The binder covers a mostly helical face of a carrier domain-containing protein from Verrucomicrobiota, where a hydrophobic patch is bordered by charged side chains and short loops. Every structure and binding outcome here comes from prediction, with nothing measured.

Target: MPVSEDRKQEITKSLKRCSEETLAAALRFEETKNLDELDAIILGVLARDAANPRPDGVASVTDDMKLIEDIGMDSFGMIEVVMTAEEVLGLTIATEELSGIVTLGDLKKFLRSKFGASAS

Starting binder, 64 residues with two helices: PPLTPKERALAPTNATLRKVYARTIRMIAETKRKIGEGPTEDLEDDLWTLQNLAAFIERLLAEN

The predicted pose of the binder on its target:
């Protein structure tokens, strides 16, 4: 389905101050629902919202790195990341669903699971 | 000192949610004041984001 102009505007505003690559990935995801776009979207939003970013940003992060301790997120930033994910990916996330999300890999798996992308 | 288990967990407590909410409300008020002095697209976008964040936190608090 084509992406409406209003929906494109919402996504663009939600991703303000993110990279052009992040925005492009989000717009492609909205149009195609290609789950291969999710990693770029997640990393781009984390890069924007990290309170204590790594010197290279997100360039060297791996799935086993912890969002708070290793990637430099704080509570404010993580709440904004979750809100942005809802807005951009078209999800509704309950508070209890965030329990147990510690690493980047946990976050990636959680978001993919909302689209039925379990590895089976 | 190292973070406690609560500080490492992603799922925010109600105390944390209320603290972030209060900060968000103060930022909304400051952004509105700046818009009153001279609106810009950046300020309008900032306000939109902060209002969405406030509404999101209200929803999370209502779930707890």
């Amino acid at each position: 389905m084509p992406v409406s102009e209003d929906r494109k505007q919402e996504i663009t505003k939600s991703l303000k101050r993110c990279s052009e690559e992040t925005l492009a990935a989000a717009l492609r995801f909205e149009e195609t629902k290609n789950l291969d776009e999710l990693d770029a979207i997640i990393l781009g939003v984390l890069a924007r919202d990290a309170a204590n970013p790594r010197p290279d940003g997100v360039a060297s992060v791996t799935d086993d790195m912890k969002l708070i301790e290793d990637i430099g997120m704080d509570s404010f930033g993580m709440i904004e990341v979750v809100m942005t994910a809802e807005e951009v990916l078209g999800l509704t996330i309950a508070t209890e669903e965030l329990s147990g999300i510690v690493t980047l890999g946990d976050l990636k798996k959680f978001l993919r699971s909302k689209f039925g992308a379990s590895a089976s | 000192p190292p973070l406690t288990p609560k500080e490492r967990a992603l799922a925010p407590t109600n105390a944390t949610l209320r603290k972030v909410y209060a900060r968000t409300i103060r930022m909304i008020a400051e952004t509105k004041r700046k818009i009153g002095e001279g609106p810009t697209e950046d300020l309008e976008d900032d306000l939109w984001t902060l209002q969405n964040l406030a509404a999101f936190i209200e929803r999370l608090l209502a779930e707890n």

Each mutant is built on the best design so far, the incumbent, and compared with it. Edits always refer to binder positions.

Glu7Gln removes a charge from a helix 1 residue with no consistent target contact. Predicted affinity is essentially unchanged. The glutamine only grazes target Ile68, so the position probably lies too far out to matter. The edit is not kept.

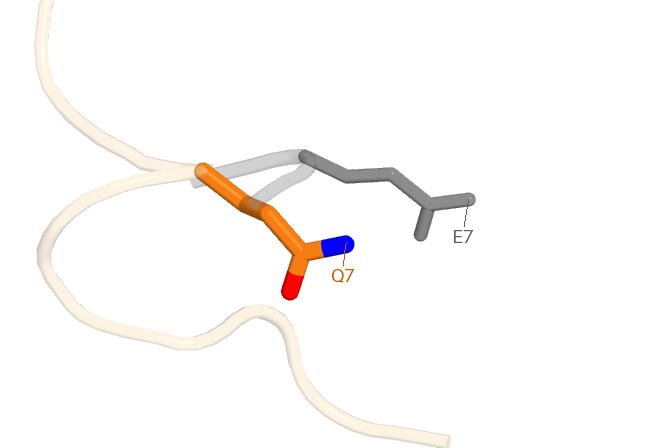
Glu7Gln, with the old side chain gray and the new one orange; target residues, blue in the close-ups, are too distant to be drawn here. Each close-up shows one of several predicted models, with close polar atoms joined by dashes; the text follows the consensus of the predictions, so the two can differ.

Phe56Ile replaces a helix 2 ring that rests against target Ile79, Val82, Met83 and Glu86. This is predicted to destabilize the complex severely. The binder can no longer be placed reliably, so there are no new contacts to interpret. A shorter, branched side chain plausibly cannot cover the same patch.

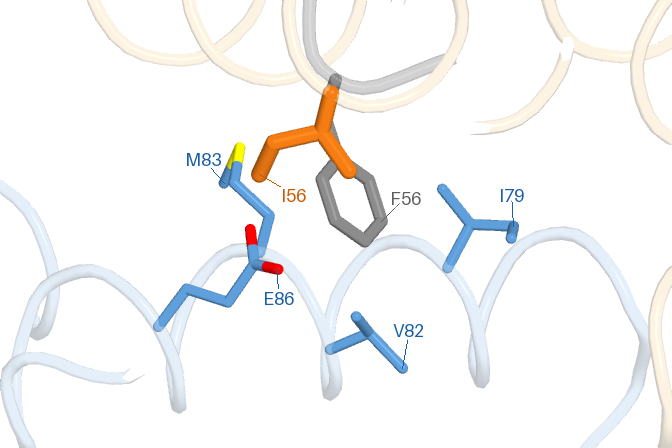
Phe56Ile with target Ile79, Val82, Met83 and Glu86.

Asn64His changes the binder's C-terminal residue, which brushes target Thr95. The mutant is expected to bind about as well as the incumbent, which stays. Histidine finds no lasting partner, and there was apparently little to lose.

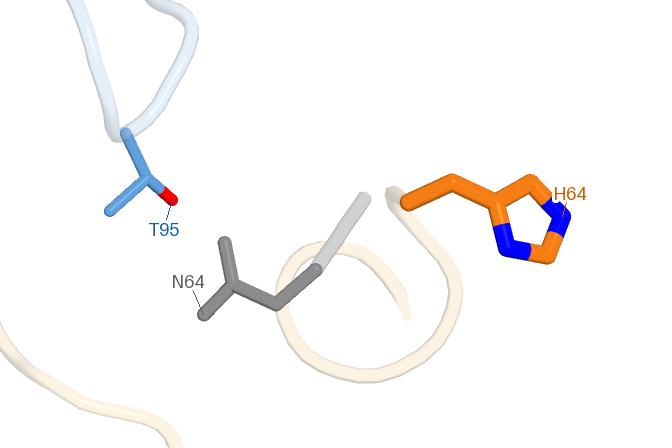
Asn64His with target Thr95.

Phe56Tyr adds a hydroxyl to the ring lying on target Ile79, Val82, Met83 and Glu86. It is expected to reduce affinity. Tyrosine loses Val82, and hydrogen bonds from binder Asn52 to target Glu87 and from binder Glu63 to target Thr95 disappear. Accommodating the hydroxyl may nudge the ring out of its seat.

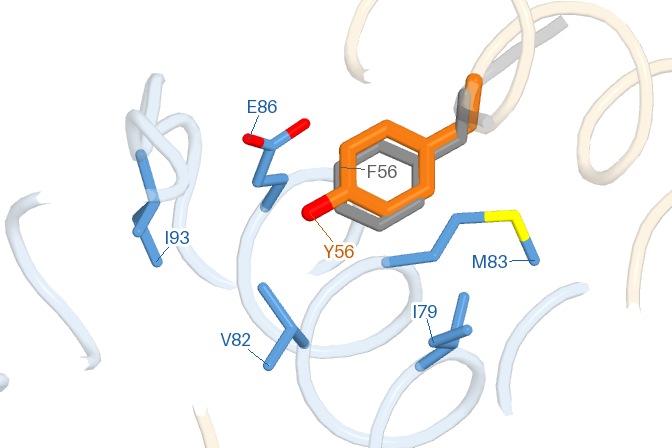
Phe56Tyr with target Ile79, Val82, Met83, Glu86 and Ile93.

Ala11Phe/Ile57Met/Glu63Ser/Asn64Thr alters both helices and the tail. Ala11 touches target Leu98 and Ser99, Ile57 touches target Ile79, Glu63 hydrogen-bonds to target Thr95, and Asn64 grazes that threonine. The combination is expected to be a weaker binder. Phe11 reaches target Met78, Ile79, Val82 and Leu98, Met57 retains Ile79, and Thr64 leans on Thr95, but Ser63 makes none of the old hydrogen bonds. Lost polar contacts may outweigh the added packing, though no single edit can be blamed.

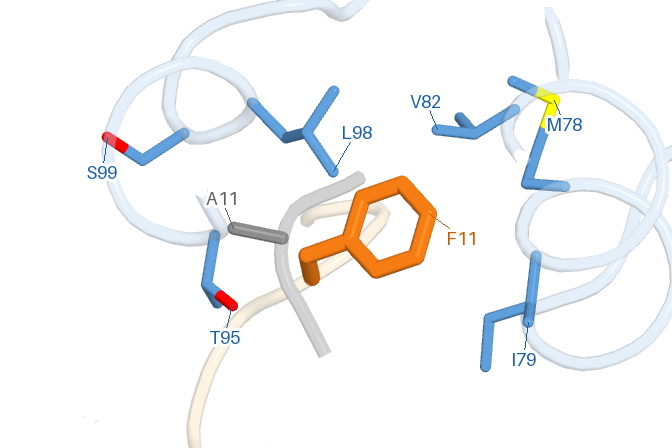
Ala11Phe with target Met78, Ile79, Val82, Thr95, Leu98 and Ser99.

Thr49Arg lengthens a helix 2 residue that only skims target Lys13, Glu80 and Met83. The edit is predicted to stabilize the complex, and this mutant becomes the incumbent. Arginine forms a salt bridge with target Glu80 and contacts target Ser14, while binder Leu53 also gains contact with Glu80. Reaching that acid probably more than pays for sitting near the like charge of target Arg48.

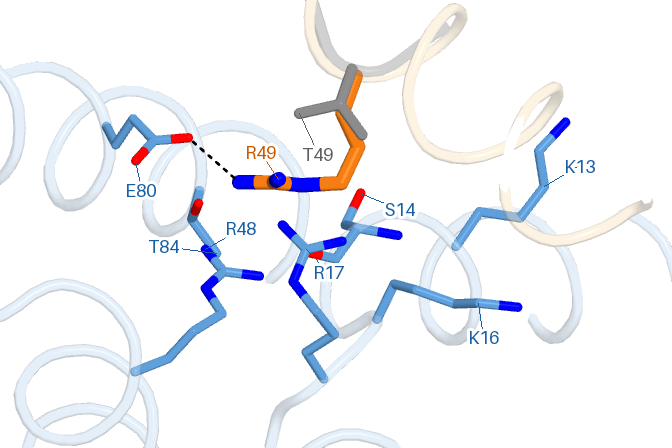
Thr49Arg with nearby target residues, including Ser14, Arg48 and Glu80.

Thr16Ile/Met27Phe/Arg49Thr/Glu63Gln changes residues that respectively graze target Ser75, lie against target Phe76, pair with target Glu80 and hydrogen-bond to the backbone of target Thr95. It is expected to reduce affinity sharply. Ile16, Phe27 and Gln63 keep those contacts, and Gln63 adds target Ala94, but Thr49 gives up the salt bridge. Undoing the previous gain likely contributes, although the other edits may share in so large a drop.

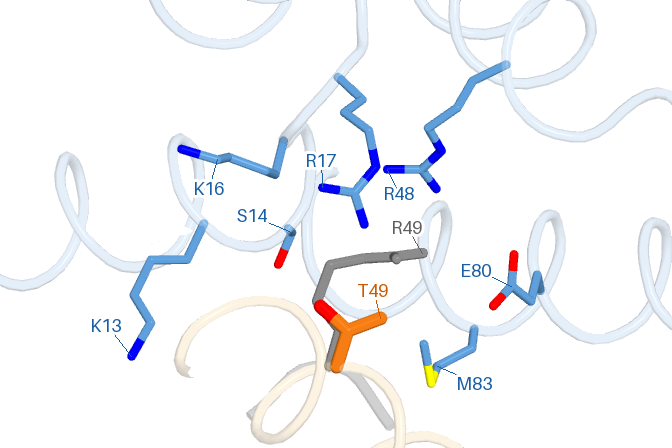
Arg49Thr with nearby target residues, including Ser14, Arg48, Glu80 and Met83.

Asn52Lys puts a positive charge where a helix 2 asparagine hydrogen-bonds to target Glu87. Predicted stability hardly moves, so Asn52 stays. Lysine contacts target Met83 and forms a salt bridge with Glu87, as binder Arg49 now does too, but binder Leu53 loses target Ile79. The gains and losses may cancel.

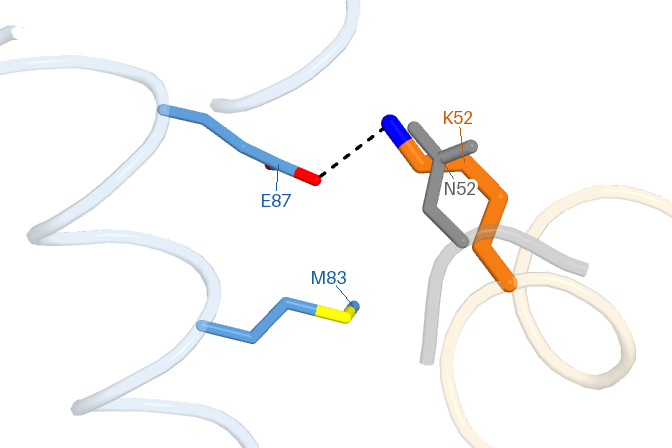
Asn52Lys with target Met83 and Glu87.

Phe56Ile is tried with Arg49 in place, again taking the ring off target Ile79, Val82, Met83 and Glu86. The mutant is expected to be a much weaker binder. Isoleucine holds only Met83, supporting the idea that it cannot span the patch.

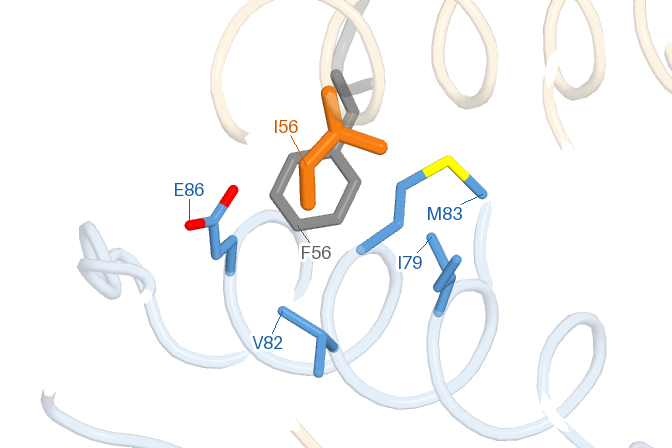
Phe56Ile with target Ile79, Val82, Met83 and Glu86.

Glu7Gln also returns, at a position still without a regular partner. Affinity is expected to stay about level, and the incumbent stands. Once more the glutamine merely brushes target Ile68.

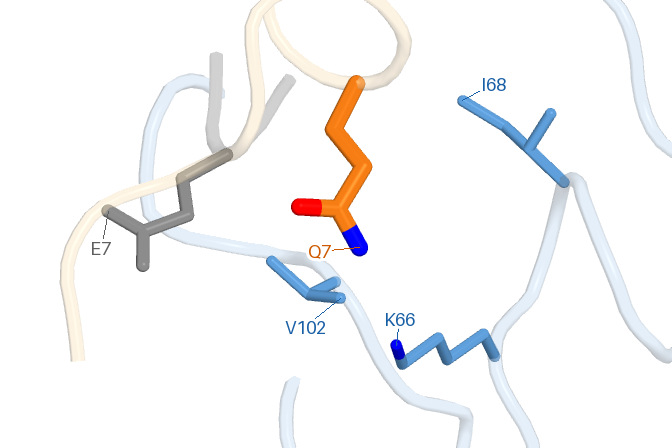
Glu7Gln, with the old binder overlaid on the new pose, near target Lys66, Ile68 and Val102.

Ile57Leu moves the branch point of a helix 2 side chain that touches target Ile79. This is predicted to destabilize the complex. Leucine still reaches Ile79, but binder Leu53 no longer does, and binder Asp42 loses its packing against target Lys16. Isoleucine's shape may help seat its neighbors, which equal size and hydrophobicity do not guarantee.

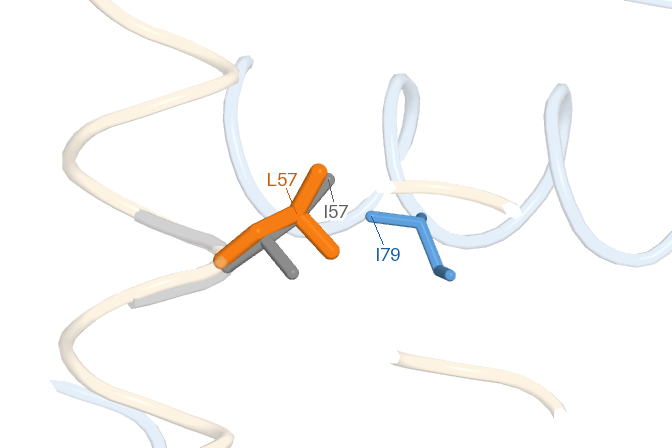
Ile57Leu with target Ile79.

Phe56Tyr, now in the Arg49 background, modifies the ring covering target Ile79, Val82, Met83 and Glu86. Again it is expected to reduce affinity. Val82 drops out as before, and binder Arg59 loses a hydrogen bond to the backbone of target Ile93. The repeat suggests that the hydroxyl fits this site poorly.

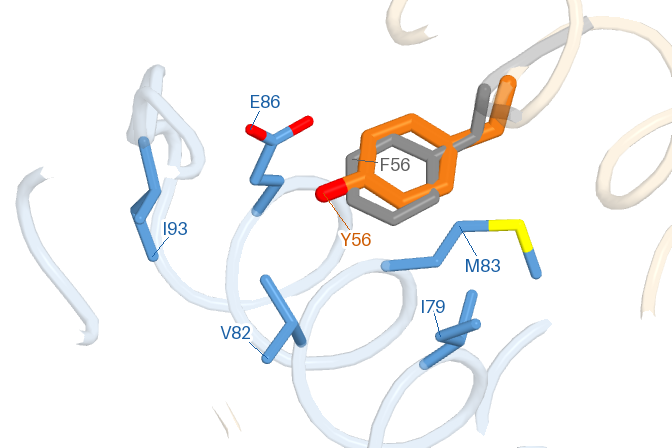
Phe56Tyr with target Ile79, Val82, Met83, Glu86 and Ile93.

Thr13Ile puts a hydrophobic side chain at a helix 1 position with no persistent target contact. It is expected to enhance affinity and joins Arg49 in the incumbent. Ile13 settles against target Ser99 and the binder shifts. Binder Leu10 trades target Met78 and Ile101 for Glu96, binder Ala11 leaves target Leu98, and Arg49 gains packing with target Met83 and a hydrogen bond to target Thr84. The benefit may come as much from this reseating as from the new contact.

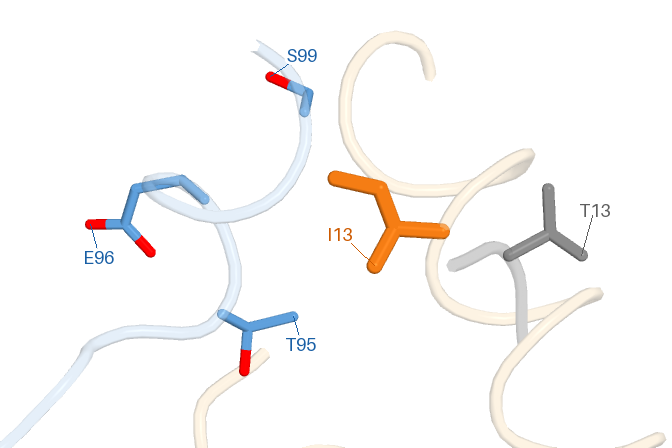
Thr13Ile with target Thr95, Glu96 and Ser99.

Leu53Met changes a helix 2 residue nestled among target Phe76, Ile79, Glu80 and Met83. The complex is predicted to be about equally stable, and leucine is retained. Methionine keeps the same partners, presumably because it is flexible enough to fill the same space.

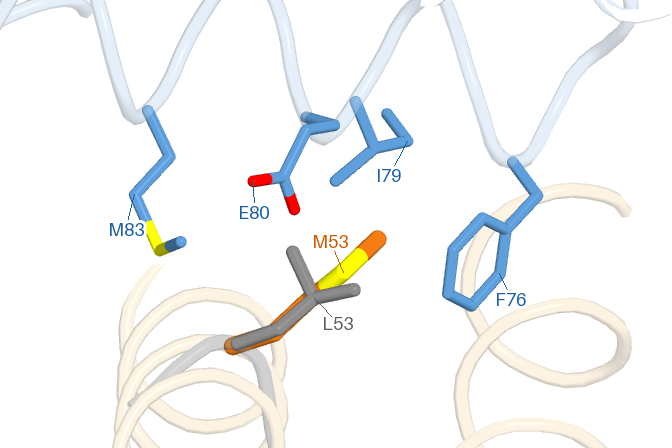
Leu53Met with target Phe76, Ile79, Glu80 and Met83.

Arg59Leu swaps a helix 2 arginine, salt-bridged to target Glu86, for a hydrophobic residue. The edit is predicted to destabilize the complex greatly. No dependable bound arrangement emerges. Leucine cannot pair with a carboxylate, so the likely inference is that this bridge helps anchor the helix.

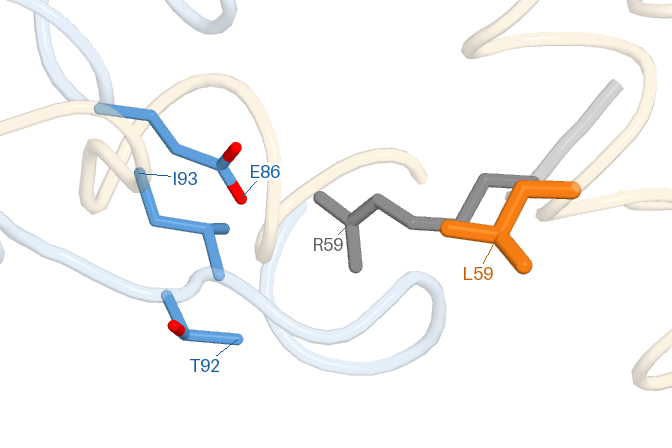
Arg59Leu, with the mutant overlaid on the earlier pose, near target Glu86, Thr92 and Ile93.

Phe56Trp enlarges the aromatic group on target Ile79, Val82, Met83 and Glu86. The result is expected to be a weaker binder. Tryptophan keeps those partners and even hydrogen-bonds to Glu86. However, binder Asn52 loses Met83, binder Leu53 loses Ile79, and binder Glu63 loses its bond to the target Thr95 backbone. The extra bulk probably pushes neighboring residues off the surface.

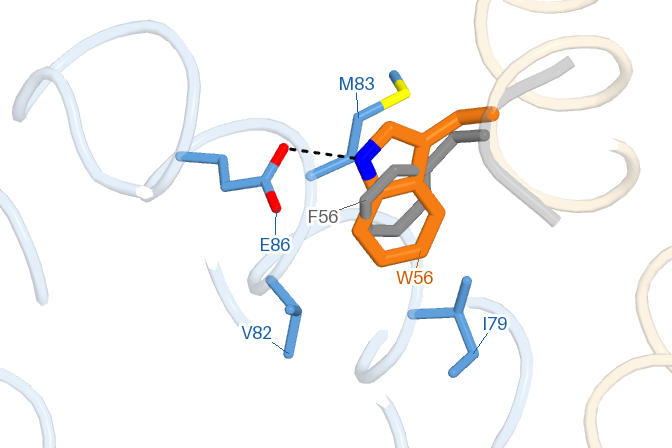
Phe56Trp with target Ile79, Val82, Met83 and Glu86.

Asp46Tyr replaces a helix 2 acid that forms a salt bridge with target Arg17. Little change in affinity is predicted, and the edit is not carried forward. Tyrosine makes no sustained contact, which suggests that this bridge contributes little.

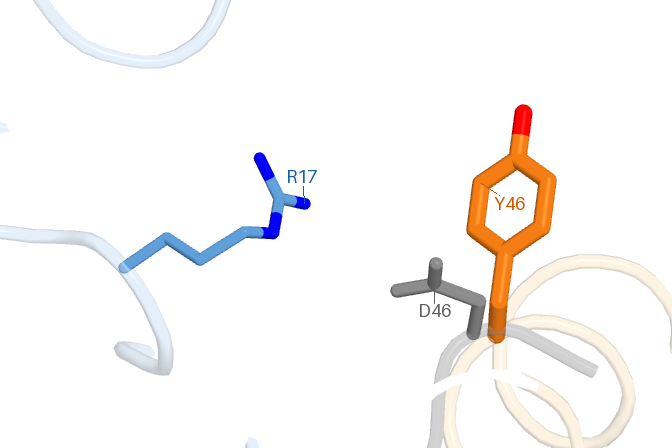
Asp46Tyr with target Arg17.

Pro1Ser/Asn52Arg/Glu63Gln/Asn64Gln edits both termini and helix 2. In the incumbent, Pro1 has no regular partner, Asn52 rests on target Met83, Glu63 hydrogen-bonds to target Thr95, and Asn64 skims that threonine. The set is expected to enhance affinity, and all four edits are kept. Arg52 retains Met83 and adds a salt bridge to target Glu87, Gln63 preserves the hydrogen bonds, and neither terminus engages. The new bridge may help, as may removing a negative charge near target Glu96. Neither effect is isolated, and Lys52 made a similar bridge earlier without a predicted gain.

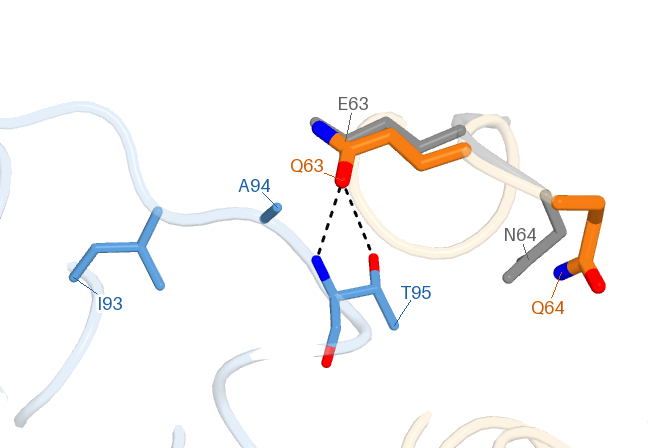
Glu63Gln/Asn64Gln with target Ile93, Ala94 and Thr95.

The best design overall carries Pro1Ser/Thr13Ile/Thr49Arg/Asn52Arg/Glu63Gln/Asn64Gln. It is expected to be a much stronger binder than the start, and its interface is predicted with confidence.

Its sequence: SPLTPKERALAPINATLRKVYARTIRMIAETKRKIGEGPTEDLEDDLWRLQRLAAFIERLLAQQ

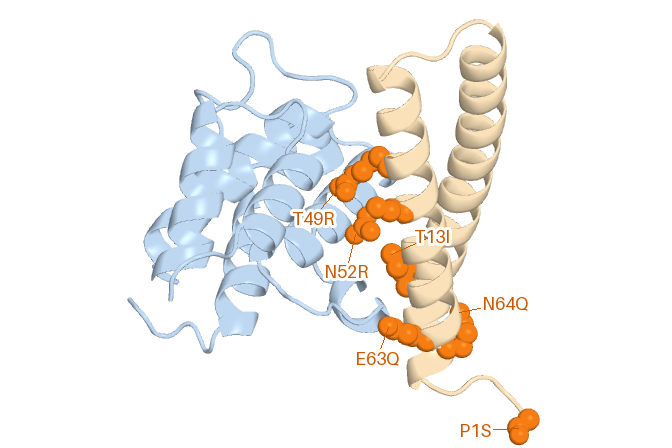
The whole final complex, with the target pale blue, the binder pale orange and side chains that differ from the start as orange spheres.

Against this target, the predictions favor a closely fitted hydrophobic center over target Phe76, Ile79, Val82 and Met83. On the binder, that means phenylalanine at 56, isoleucine at 57 and leucine or methionine at 53, with Leu17, Val20 and Met27 packing in from helix 1. Isoleucine is also favored at binder position 13, which ends up against target Thr95 and Leu98.

Around that center, they favor long positive side chains facing the target's acids: binder Arg59 for target Glu86, binder Arg49 for target Glu80 and, less certainly, binder Arg52 for target Glu87. Glutamine or glutamate at binder position 63 maintains hydrogen bonds to target Thr95, while the single edits at 7, 46 and 64 make little predicted difference. The changes to avoid are shrinking, enlarging or hydroxylating the ring at 56, moving the branch at 57, and giving up the arginine at 49 or 59.